# A nanobody against the RNA-binding protein YhbY

The starting design is a 116-residue nanobody that sits across a helix and the C-terminal loop of YhbY, a ribosome assembly RNA-binding protein from Acanthopleuribacteraceae. All structures and binding outcomes here are computed rather than measured.

Target: MEAMKVTPKQRRFLKAQSHHLKPLIQLGKEGPSAGFLRQLEEQINAHELIKVKVLGNCLAEKEEIEAAVGSVGVTVVQKIGHIYTFFRQREENSNFDLDE

Starting design: QVQLQESGGGLVQAGGSLRLSCAASGNTSSIFLMGWYRQAPGKEREFVAGIFEGLTYYADSVKGRFTISRDNAKNTVYLQMNSLKPEDTAVYYCAASTDDSPYDYWGQGTQVTVSS

Computed backbone of the complex, before any changes:
Amino acid sequence: MEAMKVTPKQRRFLKAQSHHLKPLIQLGKEGPSAGFLRQLEEQINAHELIKVKVLGNCLAEKEEIEAAVGSVGVTVVQKIGHIYTFFRQREENSNFDLDE
Amino acid sequence: QVQLQESGGGLVQAGGSLRLSCAASGNTSSIFLMGWYRQAPGKEREFVAGIFEGLTYYADSVKGRFTISRDNAKNTVYLQMNSLKPEDTAVYYCAASTDDSPYDYWGQGTQVTVSS
């Protein structure tokens, strides 16, 4: 499944709605492992828009992290410092309506 | 400068409905995002719903019961609140953003009280 491509307007909206969120998952020295991706899928299915903190001991490069989350259909909304904002809309009962 | 004025709050029995309105005035062409927050006594202010040009987002606690809408001609945002519960009791605040910064302008709030 490919990550949803978001328009500039959708990205702006998602960024604004993420302001008050705190990171739910930490990405540490194991990098974007199968265990991390399982956690990510559980949390993003529950909340759709989440933050993940990349710990100082994570050796994975930005490109590796983003490719891994993309492989499970997750969109990178933004990265500020060590914190990613990730989005994947549920097919049903989404809290978001992003139809332009 | 943007000013926001809420209306429509009141006392209602559980299961009832209310419709909140928020009229924006001043430099309204600069408004990017409008939304609703609420704050119950002794609790932190929490997000309820947001809207930008048809894009919407709802908090889990209100999804399916509340509907946000916007009338651009009147510079007014609405919150239709159905199936109200005592837990919805709070002061409801209208908020707006004029750039990518989240919600910089706030109304004075309108009280919603839901009795069981």

Numbering runs sequentially along each chain, not by an antibody scheme. Binder Phe32 and Leu33 (CDR1), with Phe52, Leu55 and Tyr57 (CDR2), cover the target helix from Lys9 to Gln17. Binder Thr56 and Tyr58 pair backbone to backbone with target Asp97 and Asn95. CDR3 reaches target Arg12, Gln17 and His19.

## The helix face

Leu33Arg on the binder: predicted binding is down against the starting design, which remains the baseline. Leucine touches target Phe13 and Ala16, while arginine keeps only Ala16, and binder Tyr103 loses its hydrogen bond to target Gln17. A charged side chain probably suits this nonpolar patch poorly.

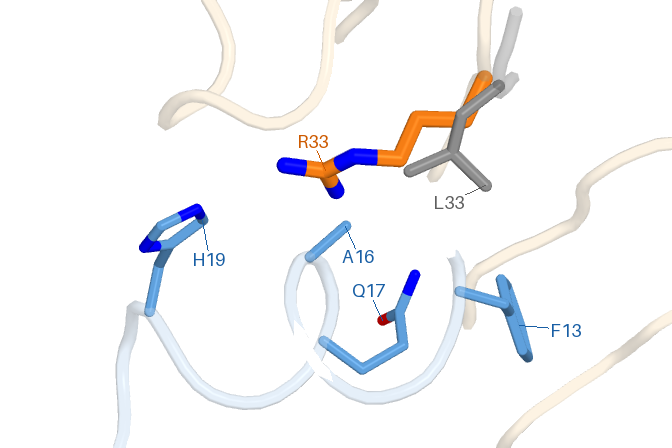
Leu33Arg, with the old side chain gray, the new one orange, and target Phe13, Ala16 and Gln17 blue. Dashes in these pictures mark polar contacts in a single prediction; the description keeps to bonds found in a majority of the models.

The model's output for Tyr57Arg is improved binding. Arginine stays against target Phe13, Gln17 and Phe96, gives up Asn95, and adds hydrogen bonds to the side chain and backbone of Gln17. Those bonds likely explain the gain, and this variant becomes the baseline.

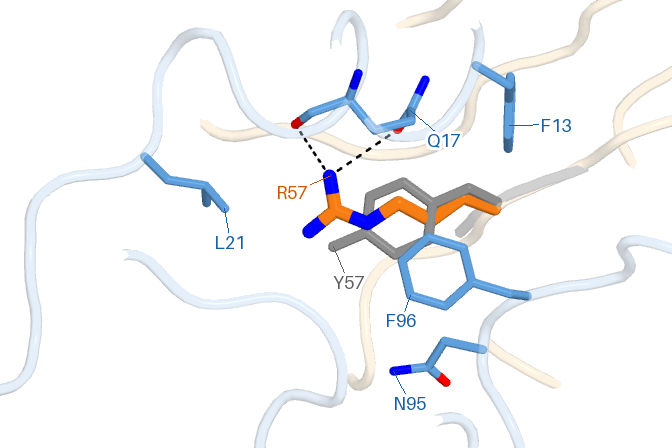
Tyr57Arg with target Phe13, Gln17, Asn95 and Phe96.

Following Phe32Tyr, Glu53Gly, Tyr58Phe and Pro102Asp, the binder is predicted to bind less tightly. Gly53 loses glutamate's salt bridge and hydrogen bond to target Lys9, and Tyr32 leaves target Ala16, while Phe58 keeps the backbone pairing. The losses may outweigh a new hydrogen bond from Asp102 to target His20.

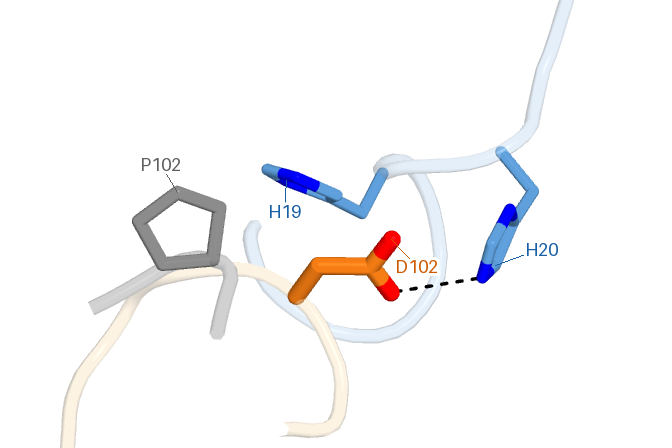
Pro102Asp beside target His19 and His20.

## CDR2 between helix and loop

The binder with Phe52Ile, Arg57Leu, Tyr58Lys and Asp100Thr is expected to bind far less avidly than the baseline. No reliable pose emerges, so the new contacts are unknown. Leucine cannot make arginine's hydrogen bonds to target Gln17, and isoleucine may cover target Lys9 and Phe13 less well than phenylalanine.

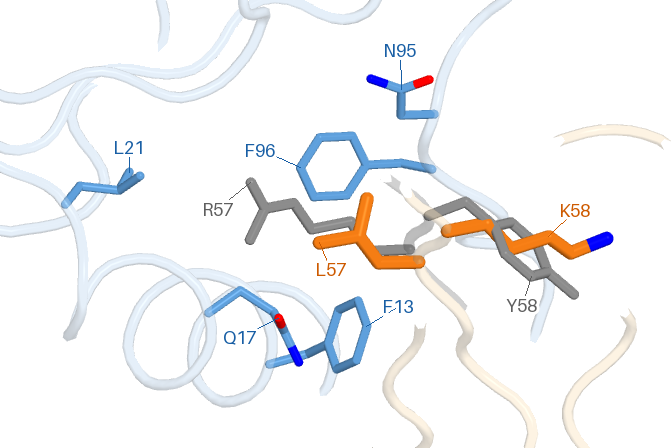
Arg57Leu and Tyr58Lys with target Phe13, Gln17 and Asn95.

Leu55Gly, Arg57Tyr, Ser97Ala and Ser101Thr on the binder: predicted binding is sharply down, and the placement is uncertain. Neither serine has a steady contact in the baseline. Likelier causes are undoing the gain at 57 and removing the leucine that lies against target Lys9, Gln10, Phe13 and Leu98.

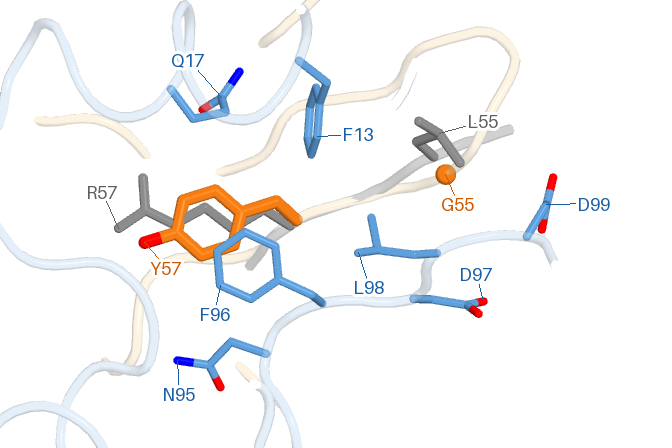
Arg57Tyr and Leu55Gly with target Phe13, Gln17 and Leu98.

For Leu55Arg alone, the model gives severely impaired binding and no trustworthy complex. Leucine nestles between the target's helix and its Leu98. Arginine would presumably push a longer, positively charged side chain into that largely nonpolar space, next to target Lys9.

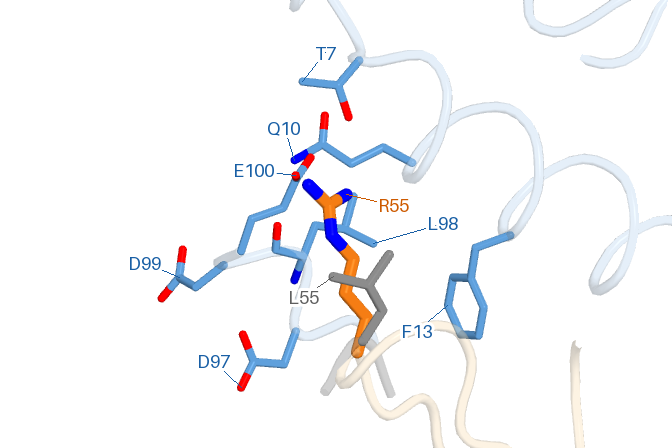
Leu55Arg laid onto the earlier design's pose, with target Gln10, Phe13 and Leu98.

After Leu55Trp, Arg57Gly, Tyr58Leu and Pro102Met, the binder is predicted to hold the target far less tightly. Its pose is unresolved. Tryptophan may be too bulky for leucine's place, and glycine removes the side chain that bonds to target Gln17.

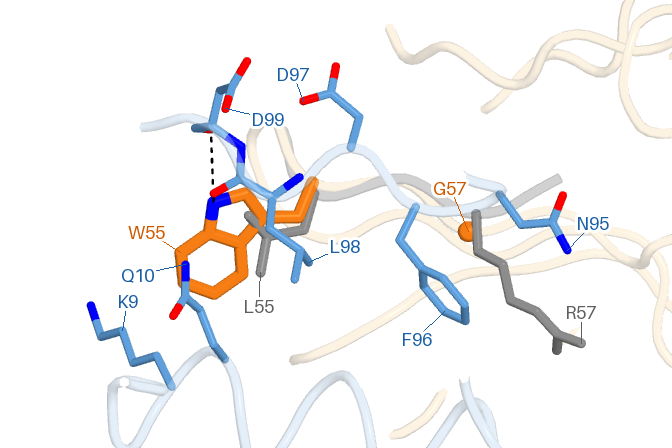
Leu55Trp and Arg57Gly with target Lys9, Gln10, Phe96 and Leu98.

## Around target Arg12 and Phe13

With Phe32Trp, Leu33Ile, Arg57His and Asp100Ala, the binder is expected to bind more avidly than the baseline. Trp32 adds target Phe13 to its contacts with Arg12 and Ala16, and Ile33 stays on Phe13. His57 keeps a hydrogen bond to the side chain of target Gln17, loses the one to its backbone, and regains target Asn95. Binder Tyr103 now rests against Gln17 too. Ala100 has no steady contact, replacing an aspartate that by now only grazes target Arg12. No single swap can take the credit, and all four enter the baseline.

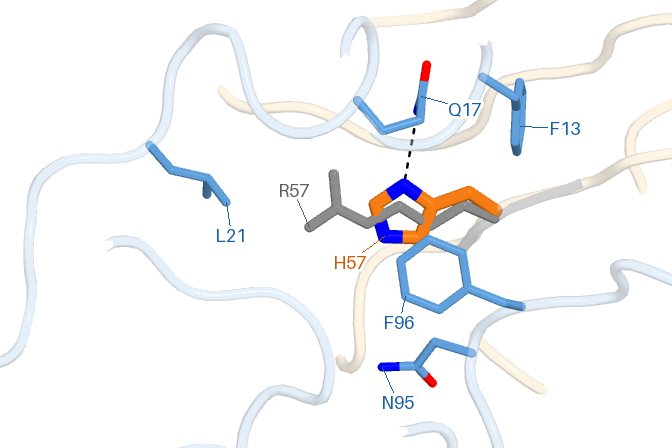
Arg57His with target Phe13, Gln17, Asn95 and Phe96.

Asp99Asn on the binder: predicted binding is about flat. The salt bridge to target Arg12 gives way to a glancing contact, suggesting that this charge pair adds little, as is common near solvent. The baseline keeps Asp99.

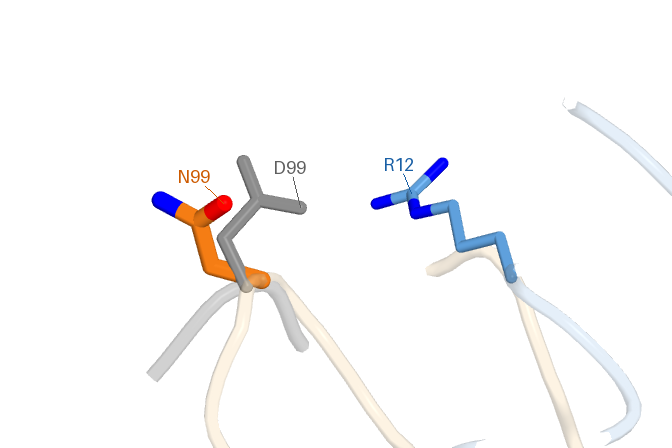
Binder swap Asp99Asn beside target Arg12.

## Along the target's C-terminal loop

The model's output for Gly54Tyr, Leu55Gln, Thr56Met and Pro102Ala is greatly impaired binding, with no dependable pose. Glutamine makes position 55 polar, tyrosine may crowd the target loop that Gly54 skims, and alanine replaces a proline resting on target Ala16 and His19. Their effects cannot be separated.

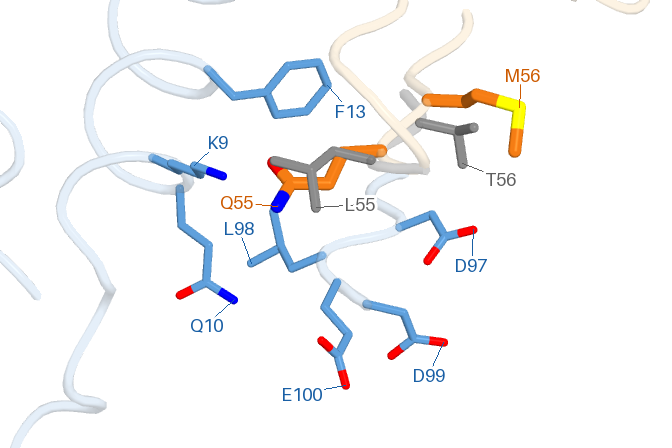
Leu55Gln and Thr56Met with target Phe13, Asp97 and Leu98.

Following Thr56Lys, the binder is predicted to bind about as tightly as the baseline. Lysine keeps the backbone hydrogen bond to target Asp97 and adds a salt bridge to it, while binder Glu53 loses its backbone hydrogen bond to target Lys9. The changes may cancel, or both may matter little. Thr56 stays.

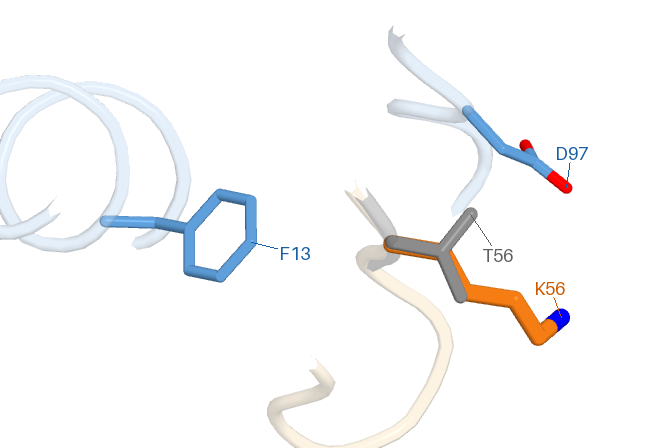
Thr56Lys with target Phe13 and Asp97.

The binder with Trp32Phe, Ile33Leu, Leu55Arg and His57Tyr is expected to bind much less avidly, and it cannot be placed with confidence. Three swaps restore starting residues. The other puts arginine at 55, the leading suspect given its large predicted cost when tried alone.

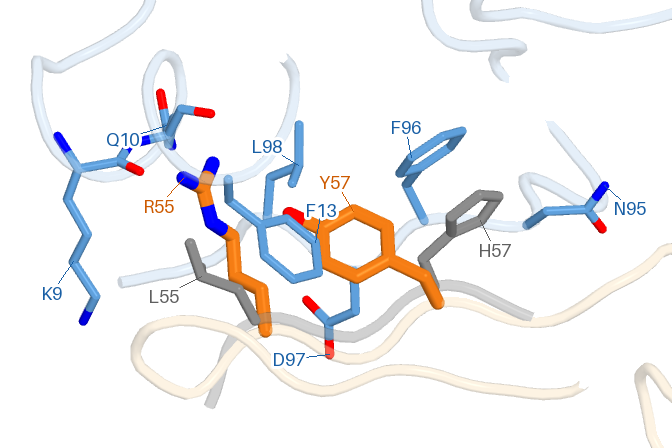
His57Tyr and Leu55Arg laid onto the earlier design's pose, with target Phe13, Phe96 and Leu98.

Gly50Asn, Leu55Lys, Thr56Ser and Asp99Tyr on the binder: computed binding is far down, without a settled pose. Losing the salt bridge at binder position 99 costs little with asparagine, so a positive charge in leucine's place is a more plausible cause, though it is not isolated here.

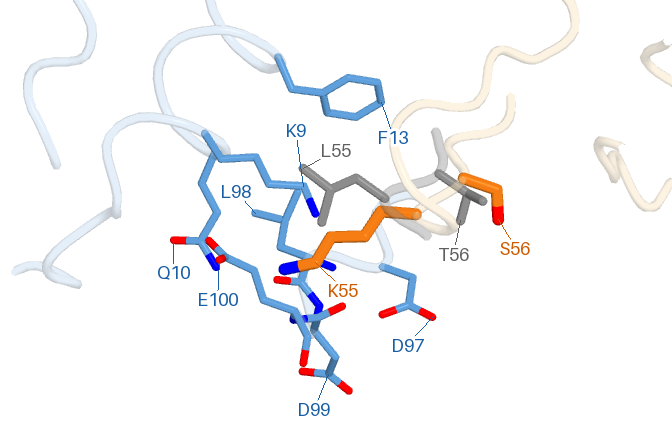
Leu55Lys and Thr56Ser laid onto the earlier design's pose, with target Lys9, Phe13 and Asp97.

## CDR3 and the CDR2 turn

For Tyr103His, the model gives impaired binding. Tyrosine lies against target Gln17 and hydrogen-bonds to it, whereas histidine makes no lasting contact. The shorter side chain probably cannot reach.

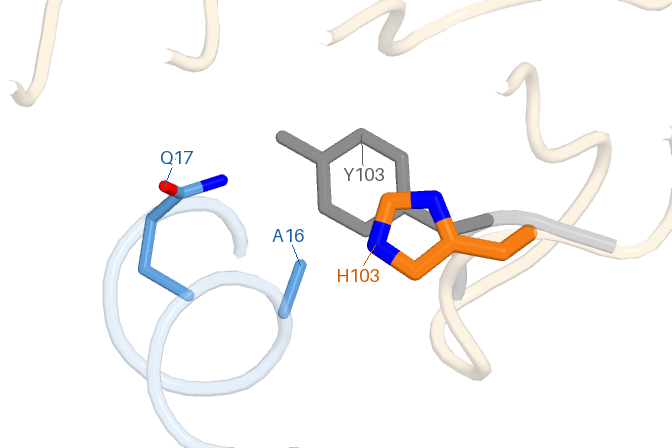
Tyr103His with target Ala16 and Gln17.

After Gly54Phe, Leu55Val, Ser101Glu and Pro102Lys, the binder is predicted to bind far less tightly. There are no reliable contacts to explain why. Valine is nonpolar but may be too short to span from target Phe13 to Leu98, and replacing the glycine and proline could reshape both binder loops.

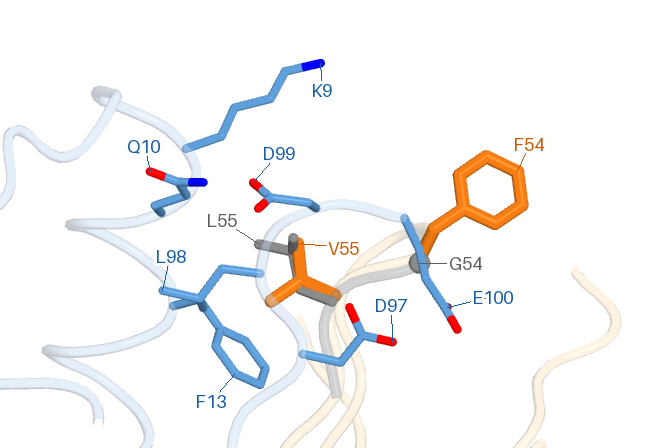
Leu55Val and Gly54Phe with target Phe13, Asp97 and Leu98.

With Leu55Glu, Thr56Ile, Ser101Gly and Pro102Leu, the binder is expected to bind far less avidly, and its position is again unclear. Glutamate could in principle pair with target Lys9, but burying its charge beside target Phe13 and Leu98 is probably costly. The other swaps may contribute.

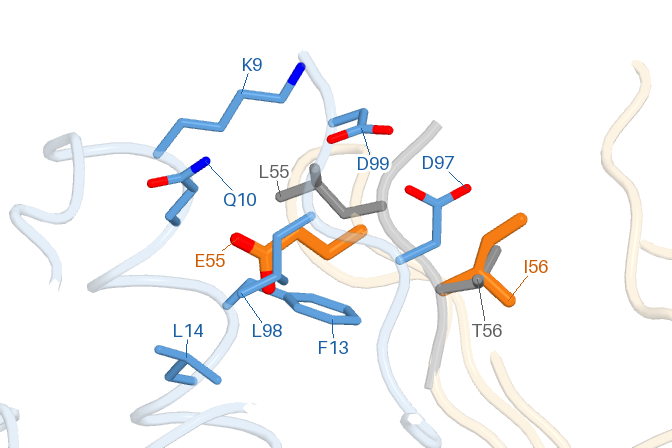
Leu55Glu and Thr56Ile laid onto the earlier design's pose, with target Lys9, Phe13 and Leu98.

Glu53Leu, Gly54Asp, Leu55Pro and Tyr103Trp on the binder: predicted binding is steeply down, with no convincing complex. The swaps remove the acid that pairs with target Lys9 and the tyrosine that bonds to target Gln17, and proline may distort the CDR2 turn.

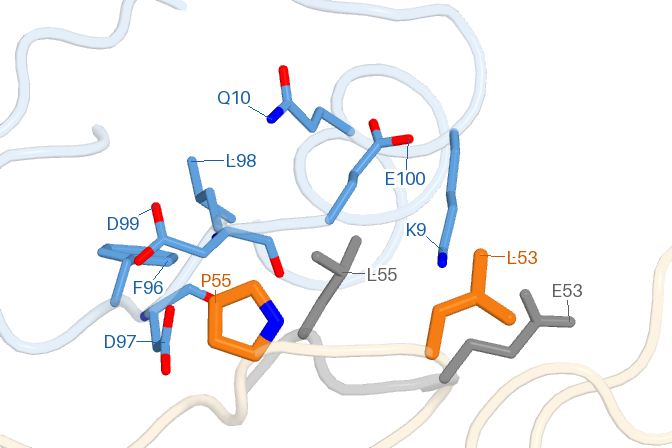
Leu55Pro and Glu53Leu laid onto the earlier design's pose, with target Lys9, Gln10 and Leu98.

## Around target Gln17

The model's output for His57Phe is strongly impaired binding. Phenylalanine touches the same target residues as histidine but cannot hydrogen-bond to Gln17. Binder Tyr103 also loses its packing on Gln17, and binder Asp60 its salt bridge to target Arg90. A ring alone appears insufficient here, consistent with arginine's earlier advantage over tyrosine.

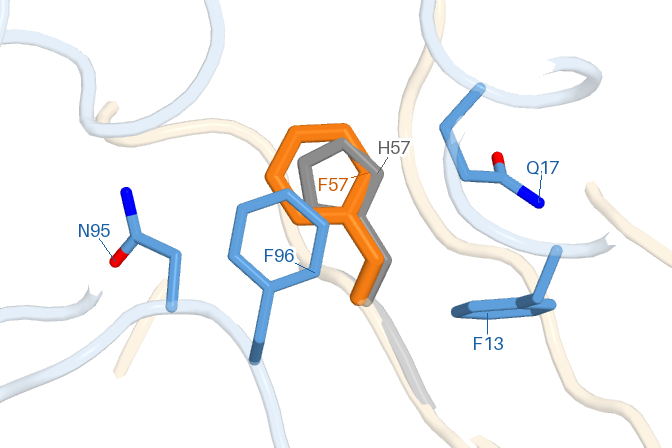
His57Phe with target Phe13, Gln17, Asn95 and Phe96.

Following Gly50Arg, the binder is predicted to bind much less tightly. Glycine only brushes target Phe13, whereas arginine bonds to the backbone of target Ala16 and lies on Gln17. However, binder Pro102 loses Ala16, and Tyr103 loses both its packing and its hydrogen bond with Gln17. Arginine seems to displace CDR3 contacts worth more than its own.

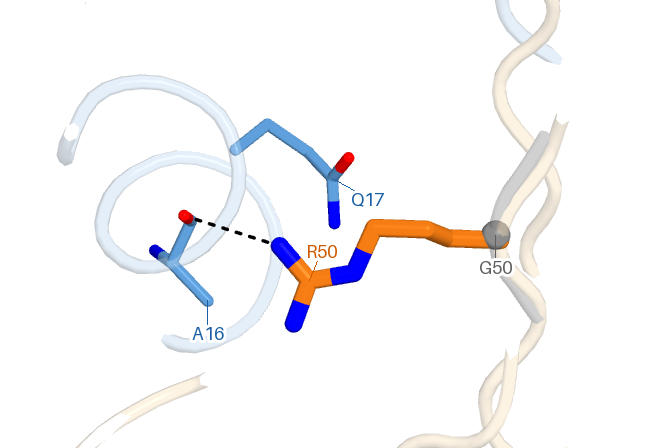
Gly50Arg with target Ala16 and Gln17.

## The whole interface

The best design carries Phe32Trp, Leu33Ile, Tyr57His and Asp100Ala relative to the start. Its predicted binding is far better than the starting design's, and its interface is modelled with confidence.

Final design: QVQLQESGGGLVQAGGSLRLSCAASGNTSSIWIMGWYRQAPGKEREFVAGIFEGLTHYADSVKGRFTISRDNAKNTVYLQMNSLKPEDTAVYYCAASTDASPYDYWGQGTQVTVSS

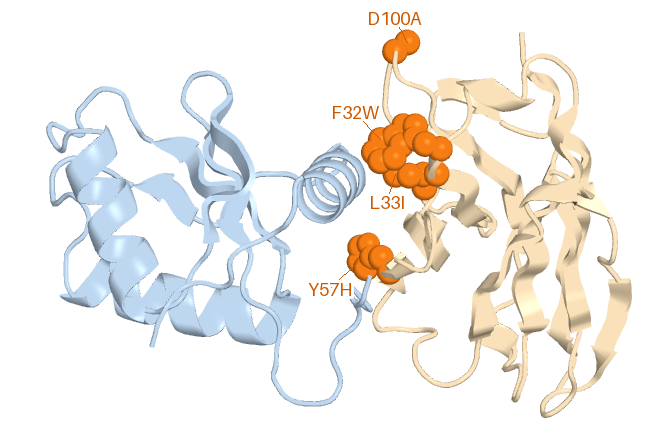
The final complex, with the target pale blue, the binder pale orange, and side chains that differ from the start as orange spheres.

The predictions favor nonpolar cover around target Phe13, supplied by binder Trp32, Ile33, Phe52 and Leu55. Every variant that replaces Leu55 fares far worse, although only arginine is tested alone. They also favor hydrogen-bond partners for target Gln17: histidine or arginine at binder position 57, and tyrosine at 103, with Gly50 leaving room.

The favored design also keeps binder Glu53 against target Lys9, and the backbones of binder residues 56 and 58 paired with the target loop. Adding a salt bridge at binder position 56 or removing one at 99 makes little predicted difference. The changes to avoid in the binder are arginine at 33 or 55, a ring that cannot hydrogen-bond at 57, a shorter side chain at 103, and bulk at 50.